# Mutating a nanobody against a SWIM-type domain

The target is a SWIM-type domain-containing protein from a Candidatus Aenigmatarchaeota archaeon.

Target sequence: MLREINLKYNSRIMEKLSVEIVQKGKLLVELGKVSKDLDTEKRVYFSVEGEEEEHSVIFEKGNKEWKCDCKYNSLHNRLCSHIYACMLKEKLI

Starting nanobody, numbered sequentially along the chain: QVQLQESGGGLVQAGESLRLSCAASGGTISNYNMGWFRQAPGKEREFVASIRWNGGTIYAMDFVKGRFTISRDNSKNTLYLQMNSLKPEDTAVYYCAARDKRRVIHPSGKPDYWGQGTQVTVSS

The predicted pose of the binder on its target:
């Protein structure tokens, strides 16, 4: 029972965070805040305007990994709205 | 306003190493994202690598990956570029650059402050 309650609670938290991340990411693209700065053999570089500072988003082509320098992604390894916005702009989602 | 001065350039043979330094004055580099650019004769200035104000996240161009390492020592108010396995095509004037910590230094970035440059010449 405790594991099932934790799974449902975690699922609701993940769904809530996903909805908020999706909506923020869509707004970033709509407002023109995502720029694809450079596309190289190994990596794609993006910049994303945040509320207080710009963030760097990098896609590593070799392992298909997305990284952002914001605290939400860099410290917690979670999908951030900045990465989601880059995925939207690239039509991957 | 921060002022940047590069040092450590010189003439080396291919395969050797150099460490460039960029000393800052008139401000503390802890308020800036920092980067290195280079310009070969007859070419436009190009991005090499950058590092965030707090020492996290490093950006580097493919042509230098695995050979160059950017680092900073905020207590010494200095940015570094360790350059290993140097090649003749690395010959250029290397520039230190700074940008307000709220803005990143990307390949298309626009630094607020530039150093004077230091010549690196790599012979075969």
């Amino acid at each position: 029972m405790l594991r099932e309650i934790n799974l449902k609670y975690n699922s609701r938290i993940m769904e809530k965070l996903s909805v908020e991340i999706v909506q923020k990411g869509k707004l970033l693209v709509e407002l023109g805040k995502v720029s694809k700065d450079l596309d190289t053999e190994k990596r794609v570089y993006f910049s994303v305007e945040g509320e207080e500072e710009e963030h760097s988003v990098i896609f590593e082509k070799g392992n298909k990994e997305w990284k952002c320098d914001c605290k939400y992604n860099s410290l917690h390894n979670r999908l951030c709205s900045h990465i989601y916005a880059c995925m939207l702009k690239e039509k991957l989602i | 306003q921060v002022q940047l001065q590069e040092s450590g350039g010189g003439l080396v043979q291919a395969g050797e190493s150099l460490r460039l330094s960029c000393a800052a004055s008139g401000g503390t580099i802890s308020n800036y994202n920092m980067g290195w650019f280079r310009q070969a004769p007859g070419k436009e200035r190009e991005f090499v690598a950058s590092i965030r104000w707090n020492g996290g996240t490093i950006y580097a161009m493919d042509f230098v990956k695995g050979r160059f390492t950017i680092s900073r020592d905020n207590s010494k108010n200095t940015l570094y570029l360790q350059m290993n396995s140097l090649k003749p095509e690395d010959t250029a004037v290397y520039y230190c650059a700074a940008r307000d910590k709220r803005r990143v230094i990307h390949p298309s970035g626009k630094p607020d402050y530039w150093g004077q440059g230091t010549q690196v010449t790599v012979s075969s």

All structures and binding outcomes here are computed predictions, not measurements.

## G to T at position 56

The binder's G56, in CDR2, has no assignable contacts because the starting design lacks a reliable pose. With threonine, predicted affinity stays flat. The pose remains uncertain, and the start remains the working design.

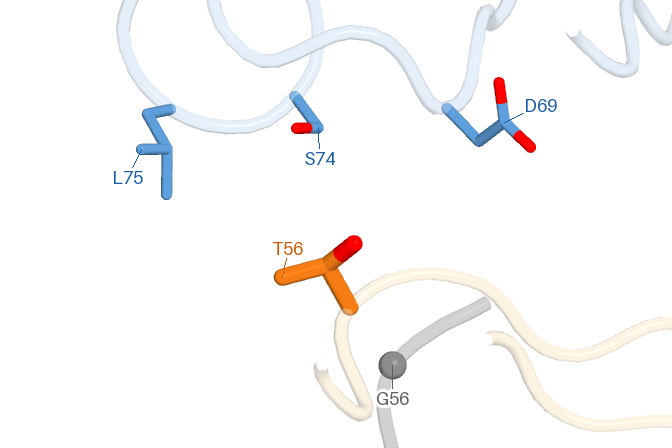
G (gray) to T (orange) at position 56, with target D69, S74 and L75 in blue. Dashes in these pictures mark polar contacts in a single prediction; the discussion ignores those that don't recur across predictions.

## R to V at position 52

The binder's R52, also in CDR2, likewise has no defined partners. The valine mutant's affinity is estimated to be lower than the working design's. Neither docks convincingly, so contacts cannot explain why.

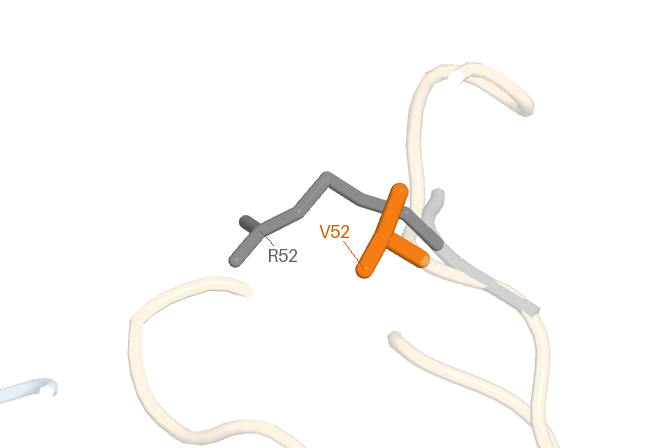
R to V at position 52, with the old binder superposed on the new pose.

## R to S at position 52

The same arginine becomes small, polar serine. This mutant is expected to bind less avidly, again without a trustworthy pose. Both replacements remove length and positive charge, so either property may matter.

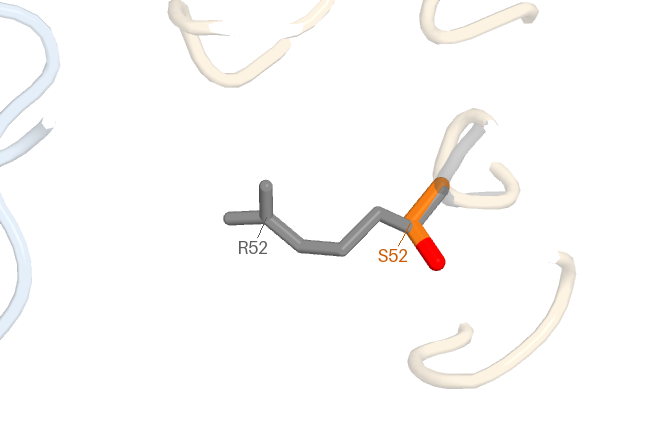
R to S at position 52, with the old binder superposed on the new pose.

## G to T at position 56 and K to R at position 101

Threonine returns alongside a mutation of CDR3's K101, whose contacts are also undefined. Predicted affinity goes sharply up, and this becomes the working design. T56 hydrogen-bonds to the target's D69 backbone and rests against K71, S74 and L75, while R101 only grazes target E53. Since threonine alone changes little, R101 seems to contribute, alone or with T56, though its contacts do not show how.

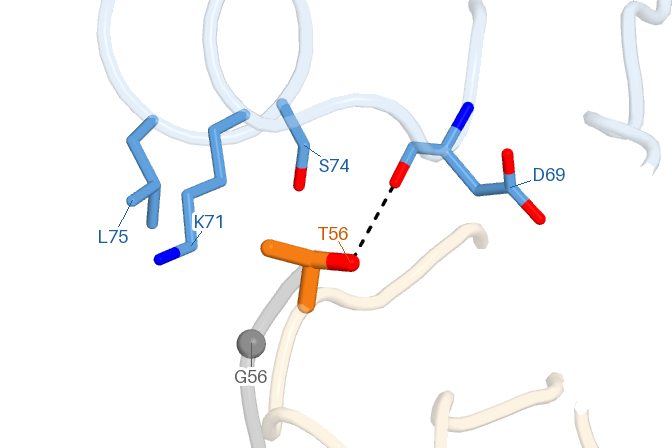
G to T at position 56, superposed, near target D69, K71, S74 and L75.

## T to N at position 57 and Y to F at position 59

In CDR2, T57's backbone hydrogen-bonds to target S74, and Y59 brushes target E60 and K67. The double mutant's estimated affinity is far lower. N57 scarcely reaches target D69, F59 lies against target I58 and K67 to D69, and binder W53 and T56 lose hydrogen bonds. Either mutation could be unseating the loop.

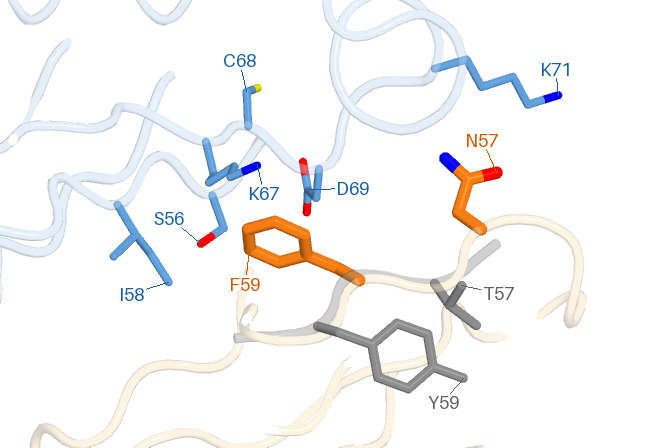
T to N at position 57 and Y to F at position 59, superposed, near target I58, K67 and D69.

## V to A at position 104

CDR3's V104 contacts target S47, E54, H55 and S56, and its backbone hydrogen-bonds to E54. The alanine mutant is predicted to bind less avidly. It keeps that bond but loses S47, and binder H106 leaves target Y45. Valine's bulk probably helps seat CDR3, and a new salt bridge from binder R99 to E54 apparently cannot compensate.

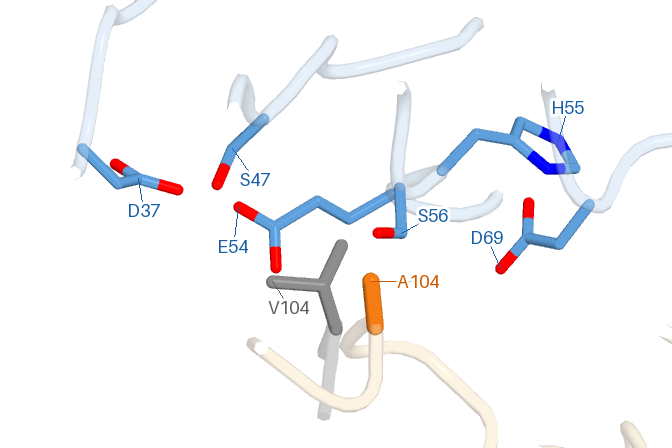
V to A at position 104, near target S47, E54, H55 and S56.

## T to S at position 57

Serine removes one methyl from T57, whose backbone bonds to target S74. Predicted affinity goes sharply down. S57 sits against target D69 instead, and binder R52 and T56 lose their bonds to the target backbone. Threonine's branching may be holding CDR2 in shape.

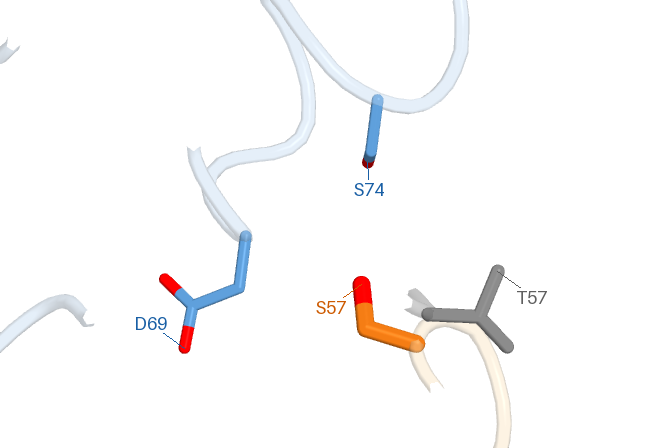
T to S at position 57, near target D69 and S74.

## R to N at position 103 and P to Y at position 107

In CDR3, R103 forms a salt bridge with target E54, and P107 rests on target L38 and Y45. This mutant's estimated affinity is much lower. N103 touches E54 without the bridge, Y107 exchanges Y45 for target D37, and binder T56 loses several contacts. Lost charge or lost proline rigidity could be responsible.

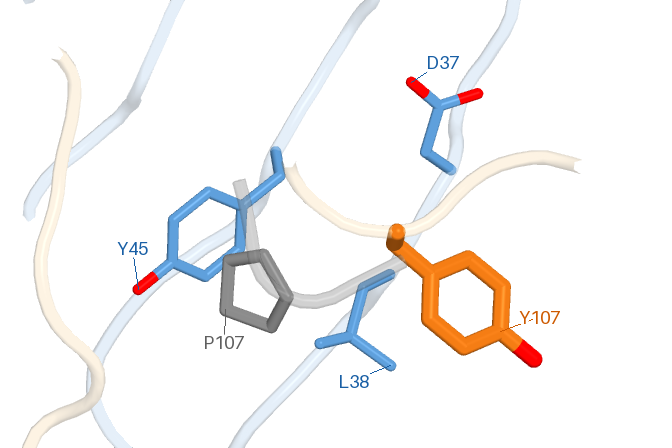
P to Y at position 107, near target D37, L38 and Y45.

## T to H at position 57

T57, backbone-bonded to target S74, now becomes histidine. The mutant is expected to bind far less avidly. H57 hydrogen-bonds to S74 and touches target D69, but the pose shifts and binder R52 and T56 again lose their bonds to the target backbone. With both smaller and larger replacements faring poorly, threonine's shape seems important.

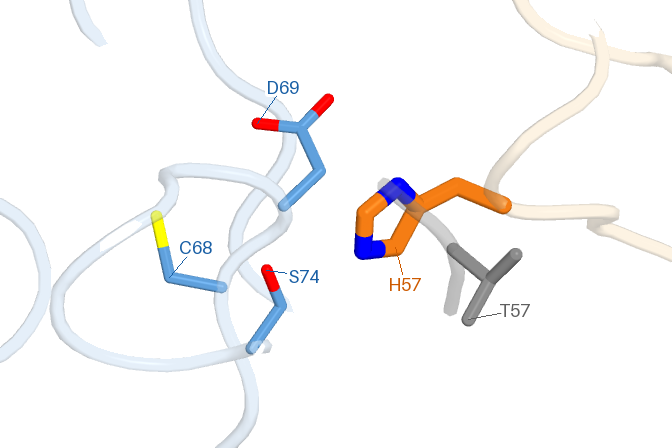
T to H at position 57, near target C68, D69 and S74.

## Y to K at position 59

Y59 makes only glancing contact with target E60 and K67. With lysine, computed affinity drops steeply. K59 meets E60 but lies near the positive K67, and binder T57 loses its bond to target S74. Charge repulsion plausibly disturbs the loop.

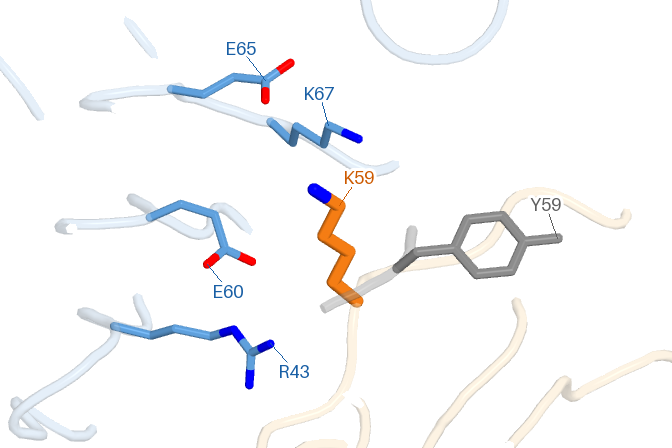
Y to K at position 59, near target R43, E60, E65 and K67.

## S to G at position 108

CDR3's S108 just brushes target D37 and L38. The glycine mutant's affinity is estimated to be higher, making it the working design. Local contact stays slight, but the pose shifts: binder H106 gains a hydrogen bond to target S47 and contact with S56, while binder W53 and T56 lose hydrogen bonds. Glycine's backbone freedom may let CDR3 settle better.

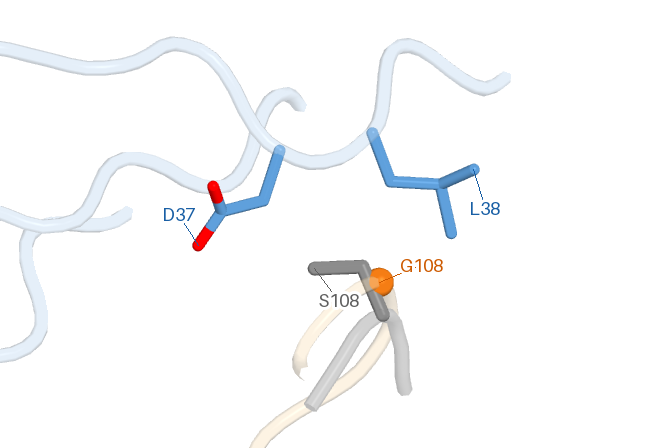
S to G at position 108, near target D37 and L38.

## R to K at position 102 and R to V at position 103

CDR3's R102 hydrogen-bonds to the target backbone at E51, E52 and E54, while R103 leans on E54. This mutant is predicted to bind much less avidly. K102 keeps only the backbone-to-backbone bond with E54, which V103 still touches. This acidic stretch probably suits arginine's charge and multiple donors, though the two mutations cannot be separated.

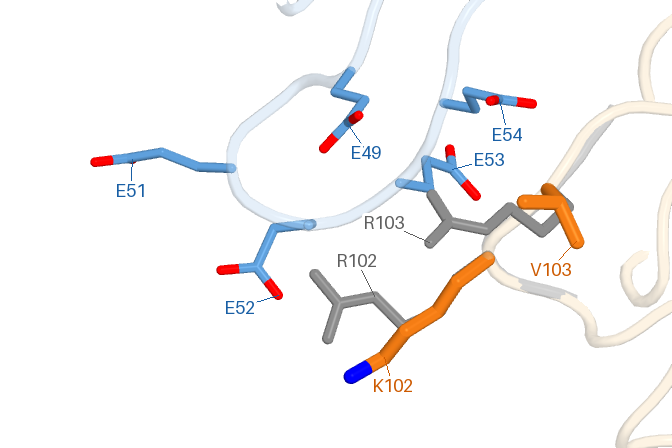
R to K at position 102 and R to V at position 103, near target E51 to E54.

## R to Y at position 52

R52 now forms salt bridges with target E53 and D69 and hydrogen-bonds to the E54 backbone. With tyrosine, predicted affinity falls sharply. Y52 offers just a hydrogen bond to D69. A long cation probably fits best between these acids, consistent with the valine and serine results.

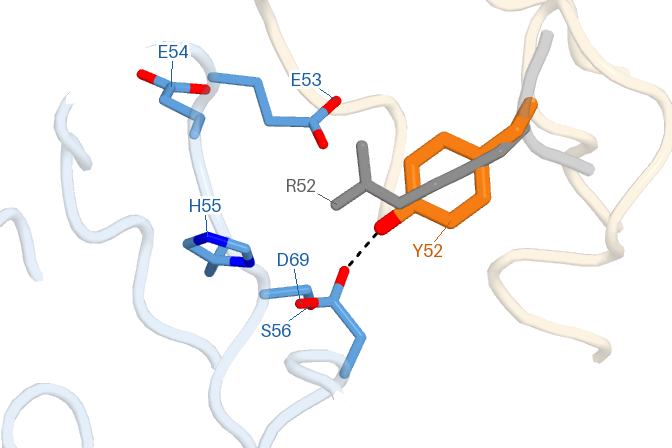
R to Y at position 52, near target E53, E54 and D69.

## G to R at position 109

CDR3's G109 hardly reaches target D37. The arginine mutant's estimated affinity is higher, and it becomes the working design. R109 lies against D37 and forms salt bridges with it and target E54. The pose shifts, bringing binder framework residue F47 onto target Y45 and I58. A side chain that fits beside D37 probably helps, whether or not its charge matters.

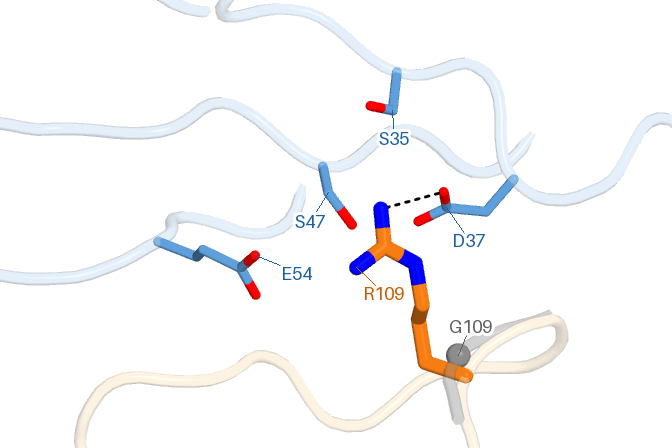
G to R at position 109, near target S35, D37, S47 and E54.

## R to F at position 109

Phenylalanine replaces the arginine bridging target D37 and E54. This mutant is expected to bind far less avidly. F109 touches target D37 and S47, but the bridges disappear and binder H106 loses its bond to S47. The rigid ring may crowd this corner.

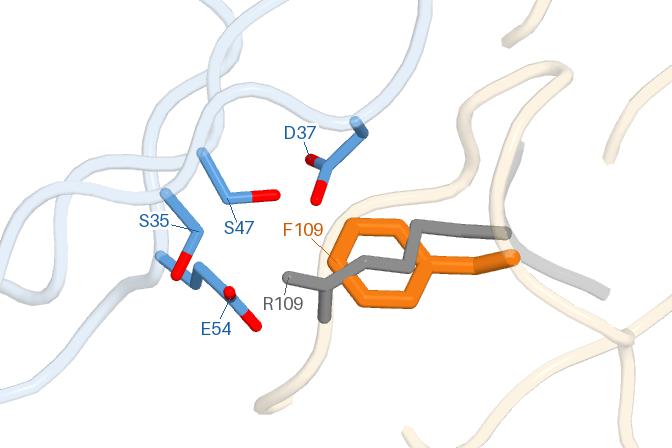
R to F at position 109, near target D37, S47 and E54.

## R to V at position 109

Valine also removes R109's charge pairing with target D37 and E54. Predicted affinity is about level, and the working design keeps arginine. V109 still rests on D37, although binder F47 loses its packing. The salt bridges therefore look dispensable, and fit may matter more than charge.

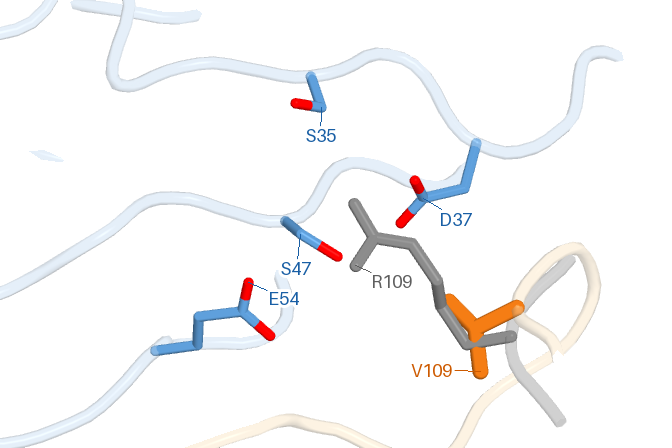
R to V at position 109, near target D37, S47 and E54.

## T to W at position 56

In the working design, T56 again bonds to the target's D69 backbone and nestles against helical K71, S74 and L75. The tryptophan mutant's estimated affinity is far lower. W56 retains K71 and L75 but loses S74 and the hydrogen bond. The indole is probably too bulky to sit as threonine does.

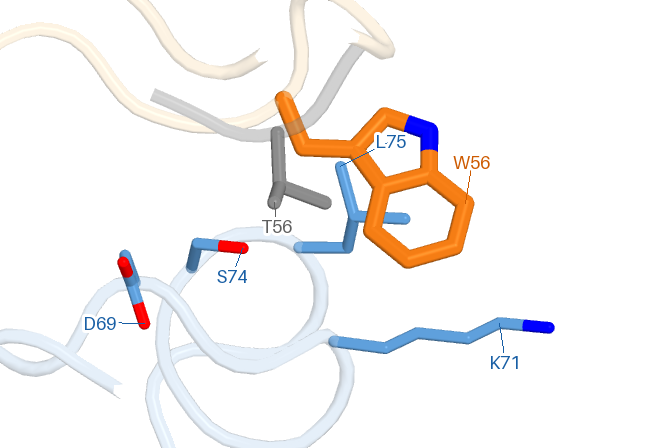
T to W at position 56, near target D69, K71, S74 and L75.

## H to Y at position 106

CDR3's H106 hydrogen-bonds to target D37, S47 and S56 and lies against Y45 and F46. The tyrosine mutant is predicted to bind much less avidly. No dependable pose remains to inspect, but the longer phenol presumably cannot reproduce the imidazole's compact bonding geometry.

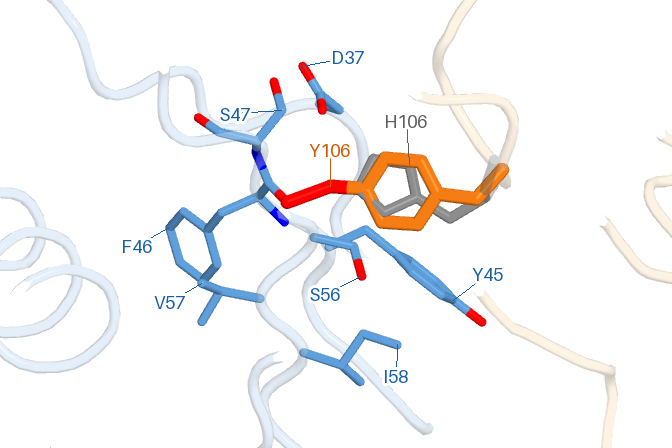
H to Y at position 106, near target D37, Y45, S47 and S56.

## R to Y at position 109

R109, paired with target D37 and E54, becomes tyrosine. Computed affinity goes steeply down. Y109 only skims D37, and binder F47 leaves target Y45 and I58. Valine tolerates losing both the bridges and that packing, so aromatic bulk is the likelier problem.

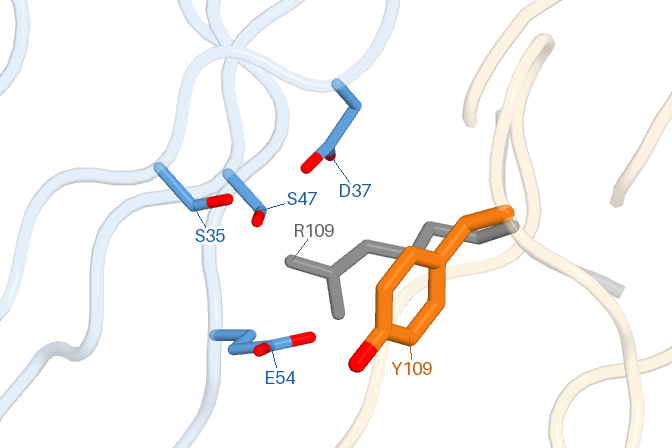
R to Y at position 109, near target D37, S47 and E54.

## What this target wants from a binder

The best design carries G to T at position 56, K to R at position 101, S to G at position 108 and G to R at position 109. It has a confidently modelled interface and is predicted to bind far better than the start.

Final sequence: QVQLQESGGGLVQAGESLRLSCAASGGTISNYNMGWFRQAPGKEREFVASIRWNGTTIYAMDFVKGRFTISRDNSKNTLYLQMNSLKPEDTAVYYCAARDRRRVIHPGRKPDYWGQGTQVTVSS

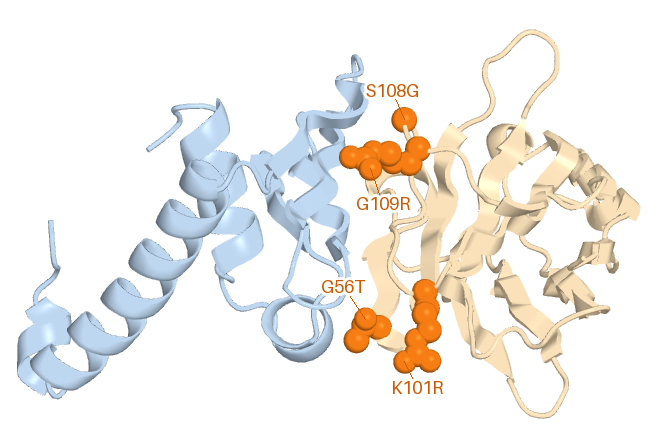
The final complex, with the target pale blue, the binder pale orange and the mutated side chains as orange spheres.

The predictions favor a binder that meets this target's acidic residues and backbone with closely fitted loops. In CDR2, that means arginine at 52 between target E53 and D69, threonine at 56 against the helix, and threonine at 57, apparently for its shape. In CDR3, they favor valine at 104 and histidine at 106 against the target's strands, flexible glycine at 108, and arginine or valine at 109. The binder's R101, R102, R103 and P107 are worth keeping, though each was changed only in a pair.

The predictions argue against removing the charge at binder position 52, shrinking 104, putting lysine at 59 near target K67, or introducing large aromatic rings at 56, 106 or 109.